# Refining an antibody Fv against a bacterial sigma factor domain

The target is a bacterial RNA polymerase sigma factor 70 region 4 type 2 domain-containing protein.

Target sequence: MSAVIASEAARARMMMEQLPEKQRLAIAFRIDEGMSFREVGEMIGSSESAARVNYFHGIRRLRDLME

Starting Fv: VH: QVQLKESGPGLVAPSQSLSITCTVSGFSHIIYFYSWIRQPPGKGLEWLGVIISDDFTSYNSAFLSRLSISKDNSKSQVFLKMNSLQTDDTAIYYCVRDFSADGNVWGAGTTVTVSS VL: DVLMTQTPLSLPVSLGDQASISCRSSQSLLDSDGDNYLEWYLQKPGQSPQLLIYKGSNRYSGVPDRFSGSGSGTDFTLKINRVEAEDLGLYYCFQTLDIPFTFGGGTKLEIK

Structure prediction before any mutation:
């Protein structure tokens, strides 16, 4: 059970490299660094709204890749 | 196959709150997006918001102060709550499982009428 | 908010005709990743909407090849090569580039 979860996380990390840069960064800053979407926007040079949209599409694309 | 079914109050008085439950049945994958969309009588579709996880929600700013979306994965349920209803909140309310390999899935909708 | 304008509002056709529906956005839906964040939906009478086209031109799985999407940026077109009775209903374009996500006003495809 733990090994399956770890395997899925490793696979997700590999698939993140296929994402457009802003989408990948939005996921990484949000998930890995625990940033607010305002902070994510500041890190990637975008508005908070754009950071939210990049996160949304990044997660959407990542889920599709992990199919 | 996945099915979504909305369950709501039907008739609600103005100024009261709306709570709608979307129950997801059938085979379900681990991660999905759920959106709420409504359709006022004789009008077009209006996006209300989306939830992916407890940490991520995004709302239409026209409803931001009075709208919340949540979910309970253990019960396979997604919830819409809207406060301070007005007569122009009368609509069919849809829950929608967002795009995946299994496709975009819409519930049949539940009609909410706001009337005194 | 991104305003989505569809034309025509009503499109009467005979079965077998070609139909063309236009969607224009108030700002470009083409993102820096090279994708257009534009979808097309069909709502058949008495039913919930169903996805036809995503990213401007990609047919969703199971959608007949008589449906095609084209365009980029602010101008998009949905074409139906040979209209069948099952194609009748309300067509909506939908953008997911900017929050709030917004629908066009709809186009009713109906029999003459």
């Amino acid at each position: 059970m733990s090994a399956v979860i770890a395997s899925e996380a490793a696979r997700a990390r590999m698939m993140m490299e296929q994402l457009p840069e802003k989408q990948r960064l939005a996921i990484a800053f949000r998930i890995d660094e625990g940033m607010s979407f305002r902070e994510v926007g500041e890190m990637i040079g975008s508005s908070e709204s754009a950071a939210r949209v990049n996160y949304f599409h990044g997660i959407r694309r990542l889920r599709d890749l992990m199919e | 196959q996945v099915q979504l079914k909305e369950s709501g109050p039907g008739l609600v008085a103005p100024s009261q709150s709306l709570s709608i439950t979307c129950t997801v049945s059938g085979f379900s994958h681990i991660i999905y997006f759920y959106s709420w969309i409504r359709q006022p009588p004789g009008k077009g579709l209006e996006w209300l918001g989306v939830i992916i996880s407890d940490d991520f929600t995004s709302y239409n700013s026209a409803f931001l102060s009075r709208l919340s979306i949540s979910k309970d994965n253990s019960k396979s349920q997604v919830f819409l709550k809207m406060n301070s209803l007005q007569t122009d909140d009368t609509a069919i309310y849809y829950c929608v499982r967002d795009f995946s390999a299994d496709g975009n899935v819409w519930g049949a909708g539940t009609t909410v009428t706001v009337s005194s | 908010d991104v305003l989505m304008t569809q034309t025509p509002l009503s499109l009467p056709v005979s079965l077998g005709d070609q139909a063309s529906i236009s969607c224009r956005s108030s700002q470009s839906l083409l993102d820096s990743d090279g994708d257009n964040y534009l979808e097309w939906y069909l709502q058949k009478p008495g039913q919930s909407p169903q996805l036809l086209i995503y990213k401007g031109s990609n047919r969703y799985s199971g959608v007949p090849d008589r449906f095609s999407g084209s365009g980029s940026g602010t101008d998009f077109t949905l074409k139906i090569n040979r209209v069948e009775a099952e194609d009748l209903g309300l067509y909506y374009c939908f953008q997911t580039l900017d929050i709030p996500f917004t629908f066009g006003g709809g186009t009713k495809l109906e029999i003459k």

Numbering is sequential along each chain. Binder residues carry a VH or VL label. All structures and effects on binding here are computed, not measured.

The site is largely helical. Target Val53, Tyr55, Phe56 and Ile59 offer a hydrophobic surface, met by residues including VH Phe33, VH Phe56, VL Ile99 and VL Phe101. Around it lie target Arg52, Arg60, Arg61 and Arg63. VH Asp98 pairs with target Arg60, while VL Asp33 and Asp35 pair with target Arg61.

## Trial 1

The variant with VH p.Val50Gln, p.Ser58Gly, p.Asp98Ser and p.Ser100Asp is predicted to bind far worse than the starting design. It has no reliable pose, so only the old contacts offer clues. VH Val50 rests against target Phe56, and VH Asp98 forms a salt bridge with target Arg60. Making the first polar and the second neutral plausibly hurts, though neither change is isolated.

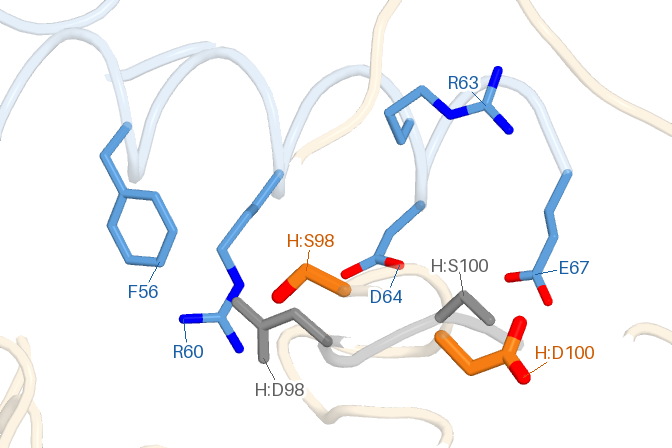
VH p.Ser100Asp and p.Asp98Ser, with old side chains gray, new ones orange, and target Phe56, Arg60, Arg63, Asp64 and Glu67 blue. Here and below, any dashes link polar atoms that lie close in one sampled model; the text counts only contacts that most of the models share.

## Trial 2

VL p.Leu97Arg: a better predicted binder. In CDR-L3, leucine and arginine alike only graze target Val53, so the contacts do not explain the gain. The replacement is carried forward.

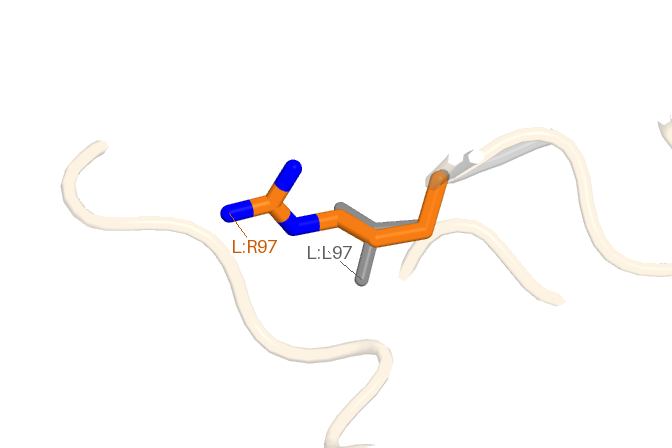
VL p.Leu97Arg, with no target residue close enough to draw.

## Trial 3

Consider VL p.Tyr37Thr with p.Thr96Val, which is expected to worsen binding greatly. VL Tyr37 in CDR-L1 hydrogen-bonds to target Gln23 and Arg61 and lies against target His57, which shares a backbone hydrogen bond with VL Thr96. The variant cannot be placed reliably, but threonine is probably too short to do the tyrosine's work.

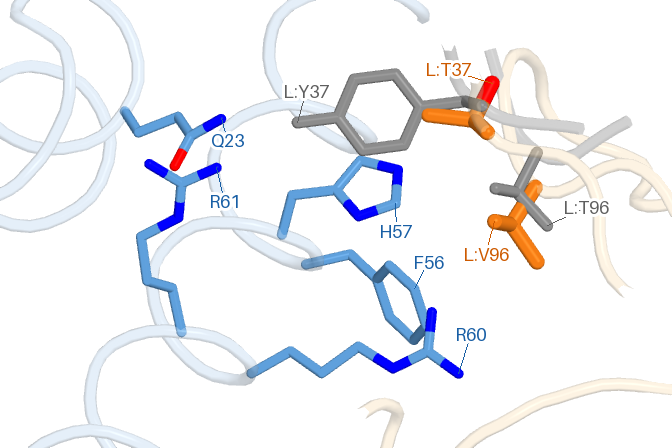
VL p.Thr96Val and p.Tyr37Thr with target Gln23, His57 and Arg61.

## Trial 4

Once VH p.Ser58Arg and p.Phe99Tyr are introduced, the modelled interaction weakens sharply, leaving the pose uncertain. VH Ser58 hydrogen-bonds to target Arg52, whereas VH Phe99 merely brushes target Asp64. An arginine in place of the serine may repel the target's arginine.

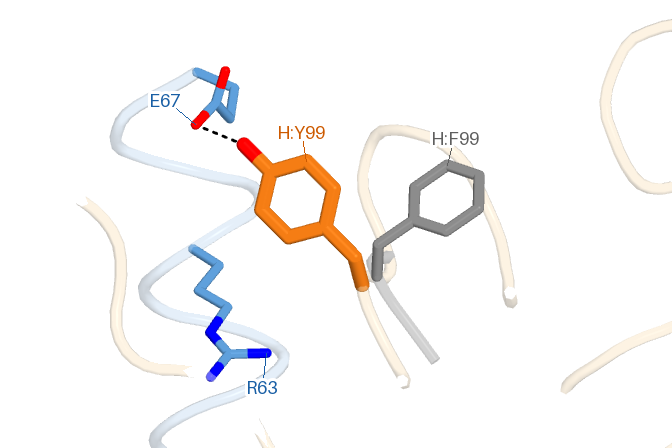
VH p.Phe99Tyr with target Arg63 and Glu67.

## Trial 5

The variant with VH p.Phe99Ile and VL p.Phe101Met behaves as a compromised binder in the prediction. VH position 99 stays peripheral. VL Met101 still meets target Phe56, but may fit it less well than a flat aromatic ring does. Elsewhere, VH Val50 gains contact with target Phe56, and VL Asp33 loses its hydrogen bond to target Gln23.

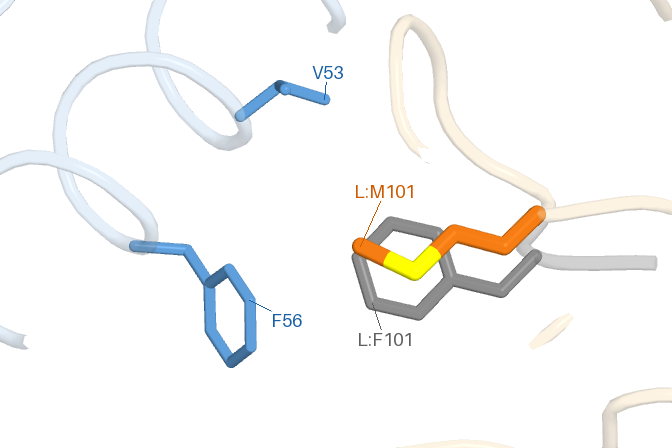
VL p.Phe101Met with target Val53 and Phe56.

## Trial 6

VH p.Phe56Leu: a worse predicted binder. This CDR-H2 phenylalanine nestles against target Phe37, Arg52 and Tyr55, while leucine reaches only the tyrosine. Hydrophobicity alone seems insufficient where a broad ring can span the patch.

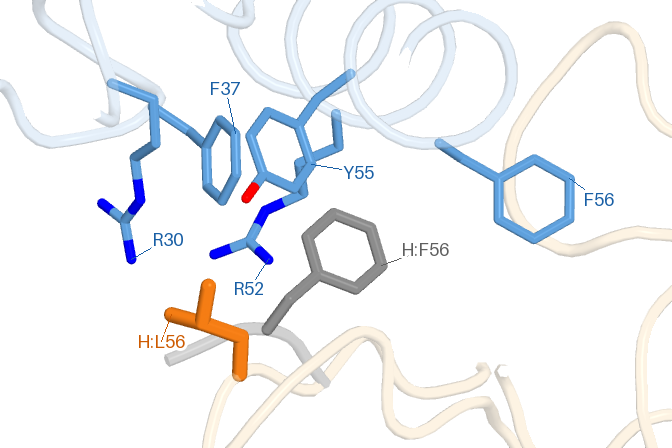
VH p.Phe56Leu with target Phe37, Arg52, Tyr55 and Phe56.

## Trial 7

Consider VH p.Phe33Tyr with VL p.Tyr37Asn, which is predicted to worsen binding severely. No dependable pose emerges. VH Phe33 sits against target Phe56, Ile59 and Arg60, where an added hydroxyl may be hard to bury. VL Asn37 probably lacks the reach to link target Gln23 and Arg61. Either could be responsible.

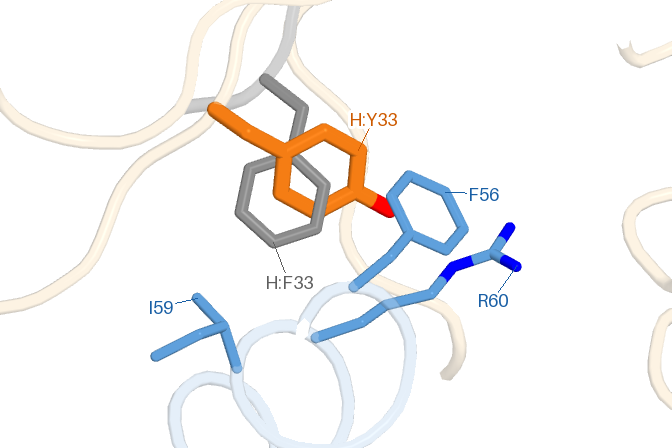
VH p.Phe33Tyr with target Phe56, Ile59 and Arg60.

## Trial 8

Once VH p.Ile30Lys is introduced, the computed interaction persists essentially unaltered. Neither side chain at this CDR-H1 position engages the target consistently, which may explain the tolerance. The replacement is not kept.

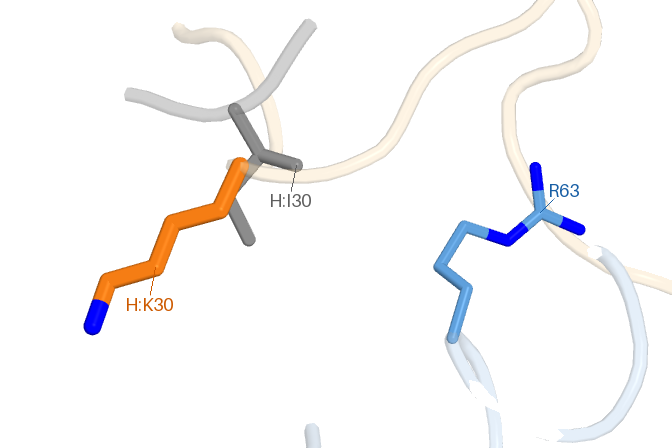
VH p.Ile30Lys with target Arg63.

## Trial 9

The variant with VH p.Ile52Lys, p.Asp98Gly and p.Phe99Ser plus VL p.Tyr37Ile is modelled as a badly compromised binder, with no trustworthy pose. It puts a charge where VH Ile52 touches target Tyr55 and Phe56, removes an acidic partner of target Arg60, and gives up the hydrogen-bonding side chain of VL Tyr37. Any of these could contribute.

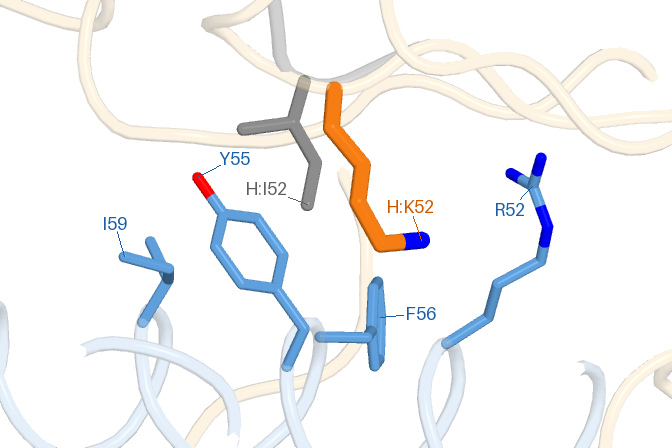
VH p.Ile52Lys, overlaid on the earlier design's pose, with target Arg52, Tyr55, Phe56 and Ile59.

## Trial 10

VH p.Tyr32Val, p.Asp55Ser and p.Phe56Tyr with VL p.Tyr37Glu: a worse binder by prediction. VH Val32 gives up a faint contact, VH Ser55 keeps the backbone hydrogen bond to target Arg30, and VH Tyr56 preserves the ring's packing while adding a hydrogen bond to the backbone of target Arg52.

The likelier cost is VL Glu37, which still touches target His57 but no longer bonds to target Gln23 or Arg61. VL Asp33 also lets go of target Gln23.

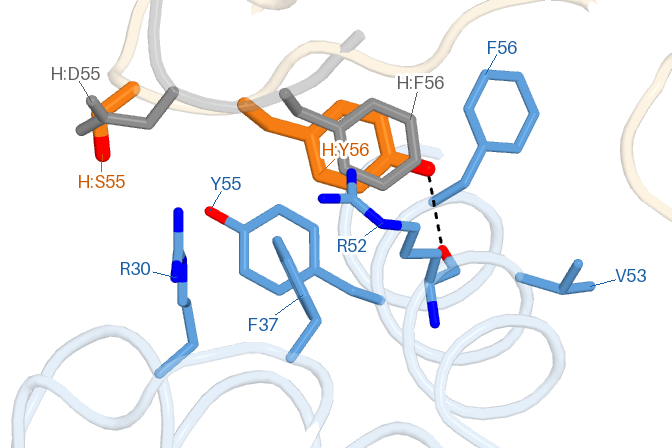
VH p.Phe56Tyr and p.Asp55Ser with target Arg30, Phe37, Arg52, Tyr55 and Phe56.

## Trial 11

Consider VH p.Tyr32Ala with VL p.Tyr60Arg, which is expected to improve binding. VH Tyr32 only skims target Arg63, and the alanine makes no lasting contact. Neither residue at VL position 60, in CDR-L2, does either, so the contacts leave the gain unexplained. Both replacements join VL Arg97 in the best design so far.

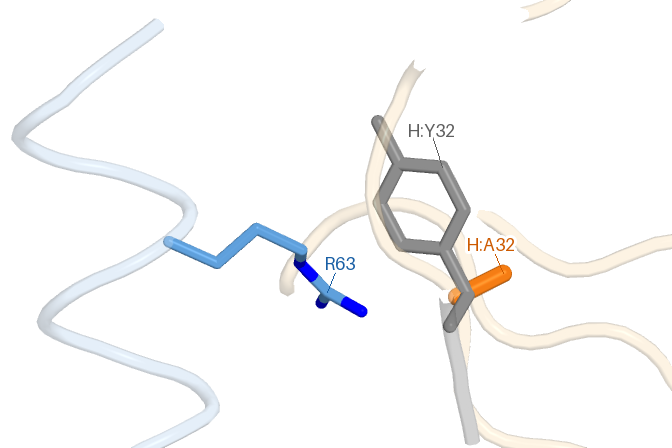
VH p.Tyr32Ala with target Arg63.

## Trial 12

Once VH p.Ser58Glu is introduced, predicted binding stays about the same. The serine's hydrogen bond to target Arg52 gives way to a salt bridge and packing, but neighbouring VH Thr57 loses its backbone hydrogen bond to that arginine. Gain and loss may cancel, and the replacement is not adopted here.

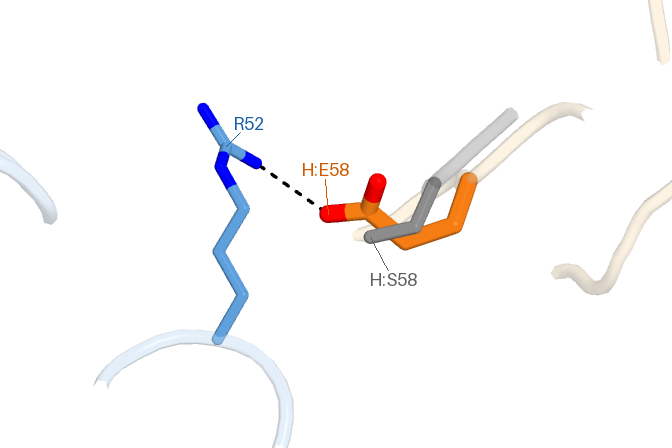
VH p.Ser58Glu with target Arg52.

## Trial 13

The variant with VH p.Phe99Trp and VL p.Ile99Lys is computed to be a much poorer binder. VL Lys99 retains contact with target Val53 but brings a positive charge close to target Arg52, probably causing repulsion. VH Trp99 gains a backbone hydrogen bond to target Arg63 while VH Asp98 loses its salt bridge there, so both replacements may matter.

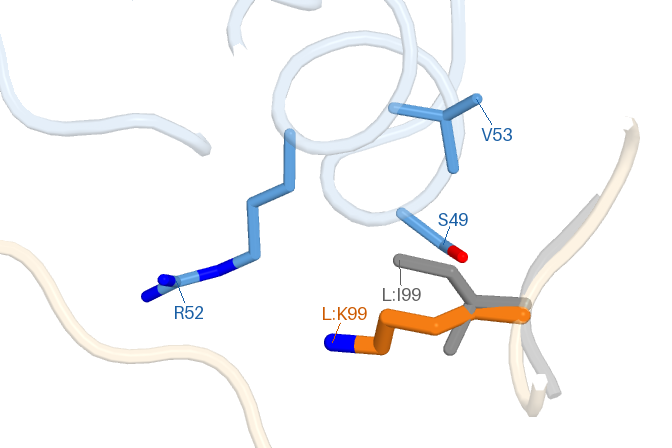
VL p.Ile99Lys with target Ser49, Arg52 and Val53.

## Trial 14

VH p.Ser58Gly with p.Ser100Trp: a far worse predicted binder. Glycine drops the hydrogen bond to target Arg52, and tryptophan presses on target Arg60, which the small CDR-H3 serine hardly reaches. The binder shifts, picking up target Val4 and Glu8 while VH Ile52 and Phe56 leave target Phe56. The added bulk may lever it off the hydrophobic patch.

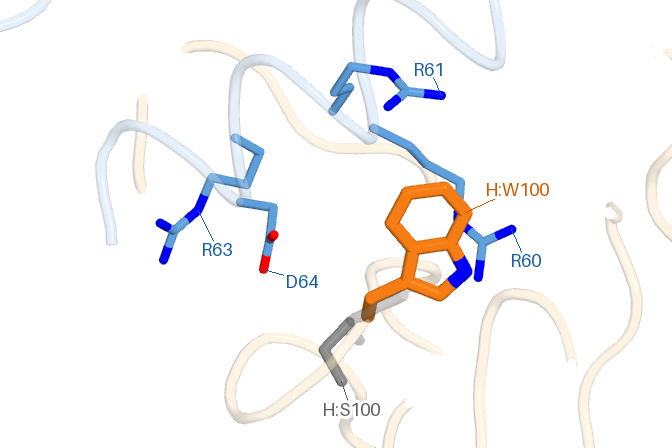
VH p.Ser100Trp with target Arg60, Arg61, Arg63 and Asp64.

## Trial 15

Consider VH p.Phe99Tyr with p.Ser100Phe, which greatly worsens modelled binding. Both positions go from marginal to close contact, the tyrosine with target Arg63 and the phenylalanine with target Arg60 and Asp64. However, VH Asp98 loses its salt bridge and backbone hydrogen bond to target Arg63, and VH Phe56 parts from target Phe56. The new contacts apparently fail to repay those displaced.

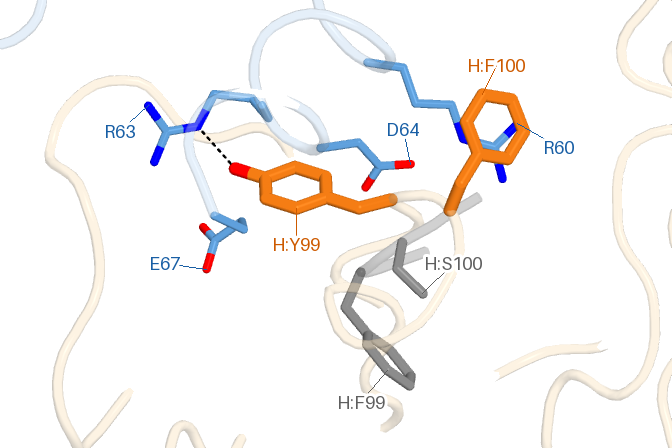
VH p.Phe99Tyr and p.Ser100Phe with target Arg60, Arg63, Asp64 and Glu67.

## Trial 16

Once VL p.Asp35Asn is introduced, the predicted interaction weakens. Asparagine has nearly the same shape but no charge, and the salt bridge to target Arg61 disappears. VL Asp33 and Tyr37 also lose their bonds to that arginine, suggesting that VL Asp35 holds it in place for the rest of CDR-L1.

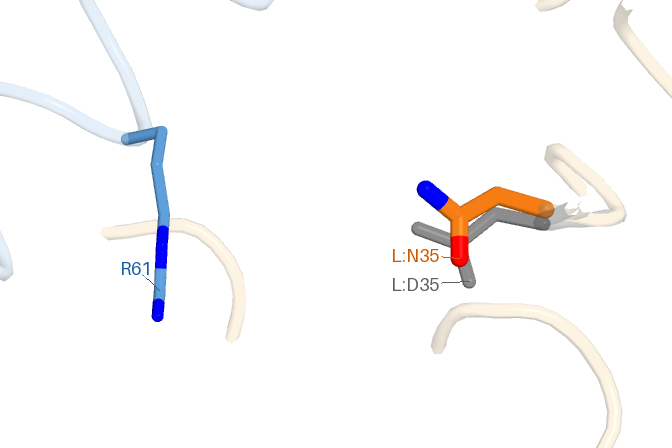
VL p.Asp35Asn with target Arg61.

## Trial 17

Variant VH p.Phe99Tyr is predicted to bind about as well as the best design so far, and is not kept. Glancing contacts give way to a backbone hydrogen bond with target Arg63, without evident benefit. Since the tyrosine is tolerated alone, the loss in trial 15 points to VH Phe100, by itself or in combination. It likewise casts suspicion on VH Arg58 in trial 4, although that trial starts from an earlier design.

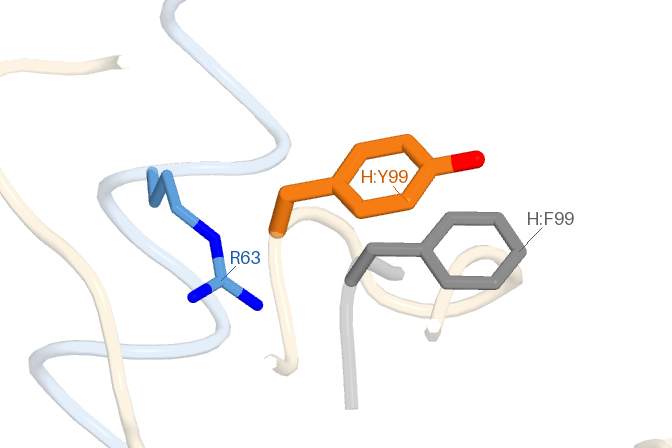
VH p.Phe99Tyr with target Arg63.

## Trial 18

VH p.Ser58Glu and p.Phe99Leu with VL p.Asp98Tyr and p.Ile99Phe: a better predicted binder. Where VL Ile99 meets only target Val53, the phenylalanine covers target Arg52, Val53 and Phe56, and VL Phe101 now reaches target Val53 too. VH Glu58 forms a salt bridge with target Arg52, VH Leu99 stays peripheral, and VL Tyr98 has no stable contact. Hydrogen bonds from VH Asp55 to target Arg30 and from VL Asp33 to target Gln23 are lost.

Because VH Glu58 alone is neutral, the broader aromatic packing is an attractive explanation, but no variant isolates it. All four replacements are kept.

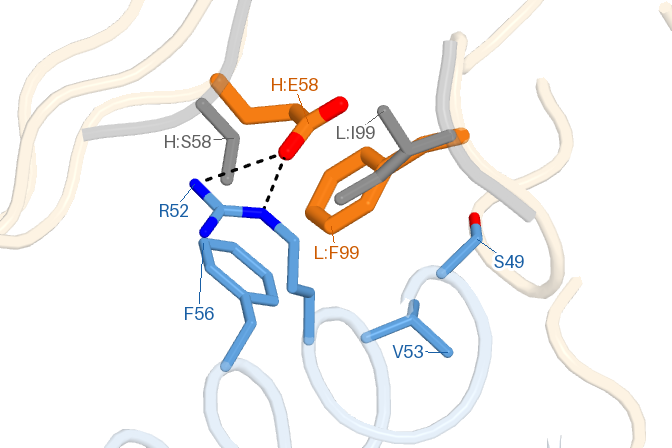
VL p.Ile99Phe and VH p.Ser58Glu with target Ser49, Arg52, Val53 and Phe56.

## The resulting design

The best design overall comes from trial 18. It carries VH p.Tyr32Ala, p.Ser58Glu and p.Phe99Leu, and VL p.Tyr60Arg, p.Leu97Arg, p.Asp98Tyr and p.Ile99Phe. It is predicted to bind far better than the starting Fv, with a confidently modelled interface.

Final Fv: VH: QVQLKESGPGLVAPSQSLSITCTVSGFSHIIAFYSWIRQPPGKGLEWLGVIISDDFTEYNSAFLSRLSISKDNSKSQVFLKMNSLQTDDTAIYYCVRDLSADGNVWGAGTTVTVSS VL: DVLMTQTPLSLPVSLGDQASISCRSSQSLLDSDGDNYLEWYLQKPGQSPQLLIYKGSNRRSGVPDRFSGSGSGTDFTLKINRVEAEDLGLYYCFQTRYFPFTFGGGTKLEIK

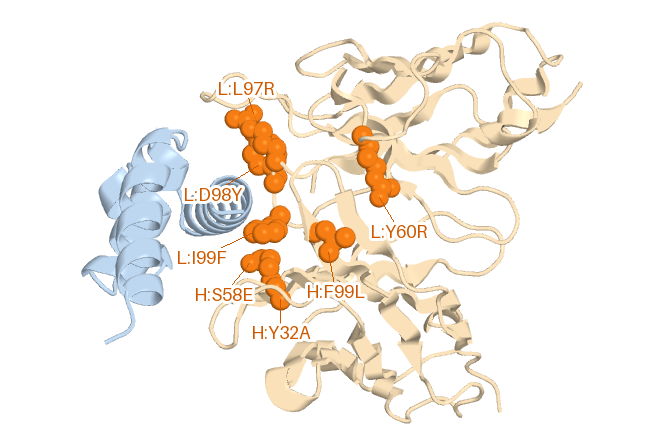
The final complex, with the target pale blue, the binder pale orange, and side chains that differ from the start as orange spheres.

## What this target wants

The predictions favor aromatic rings over the target's hydrophobic patch. VH Phe33 and Phe56 and VL Phe99 and Phe101 surround target Phe56, supported by nonpolar VH Val50 and Ile52. The clearest evidence is at VH position 56, where leucine falls short.

They also favor acidic partners for the target's arginines: VL Asp33 and Asp35 for target Arg61, and VH Asp98 for target Arg60 and Arg63. Serine or glutamate suits VH position 58, facing target Arg52. VL Tyr37 appears worth preserving, since every variant lacking it fares worse, although each carries other changes.

The predictions argue against positive charge near target Arg52, at VH position 58 or VL position 99, and against large rings at VH position 100, both lessons inferred from combined replacements. VH positions 30 and 99 look more permissive. Positions with little direct contact deserve exploration too, as some predicted gains arise there.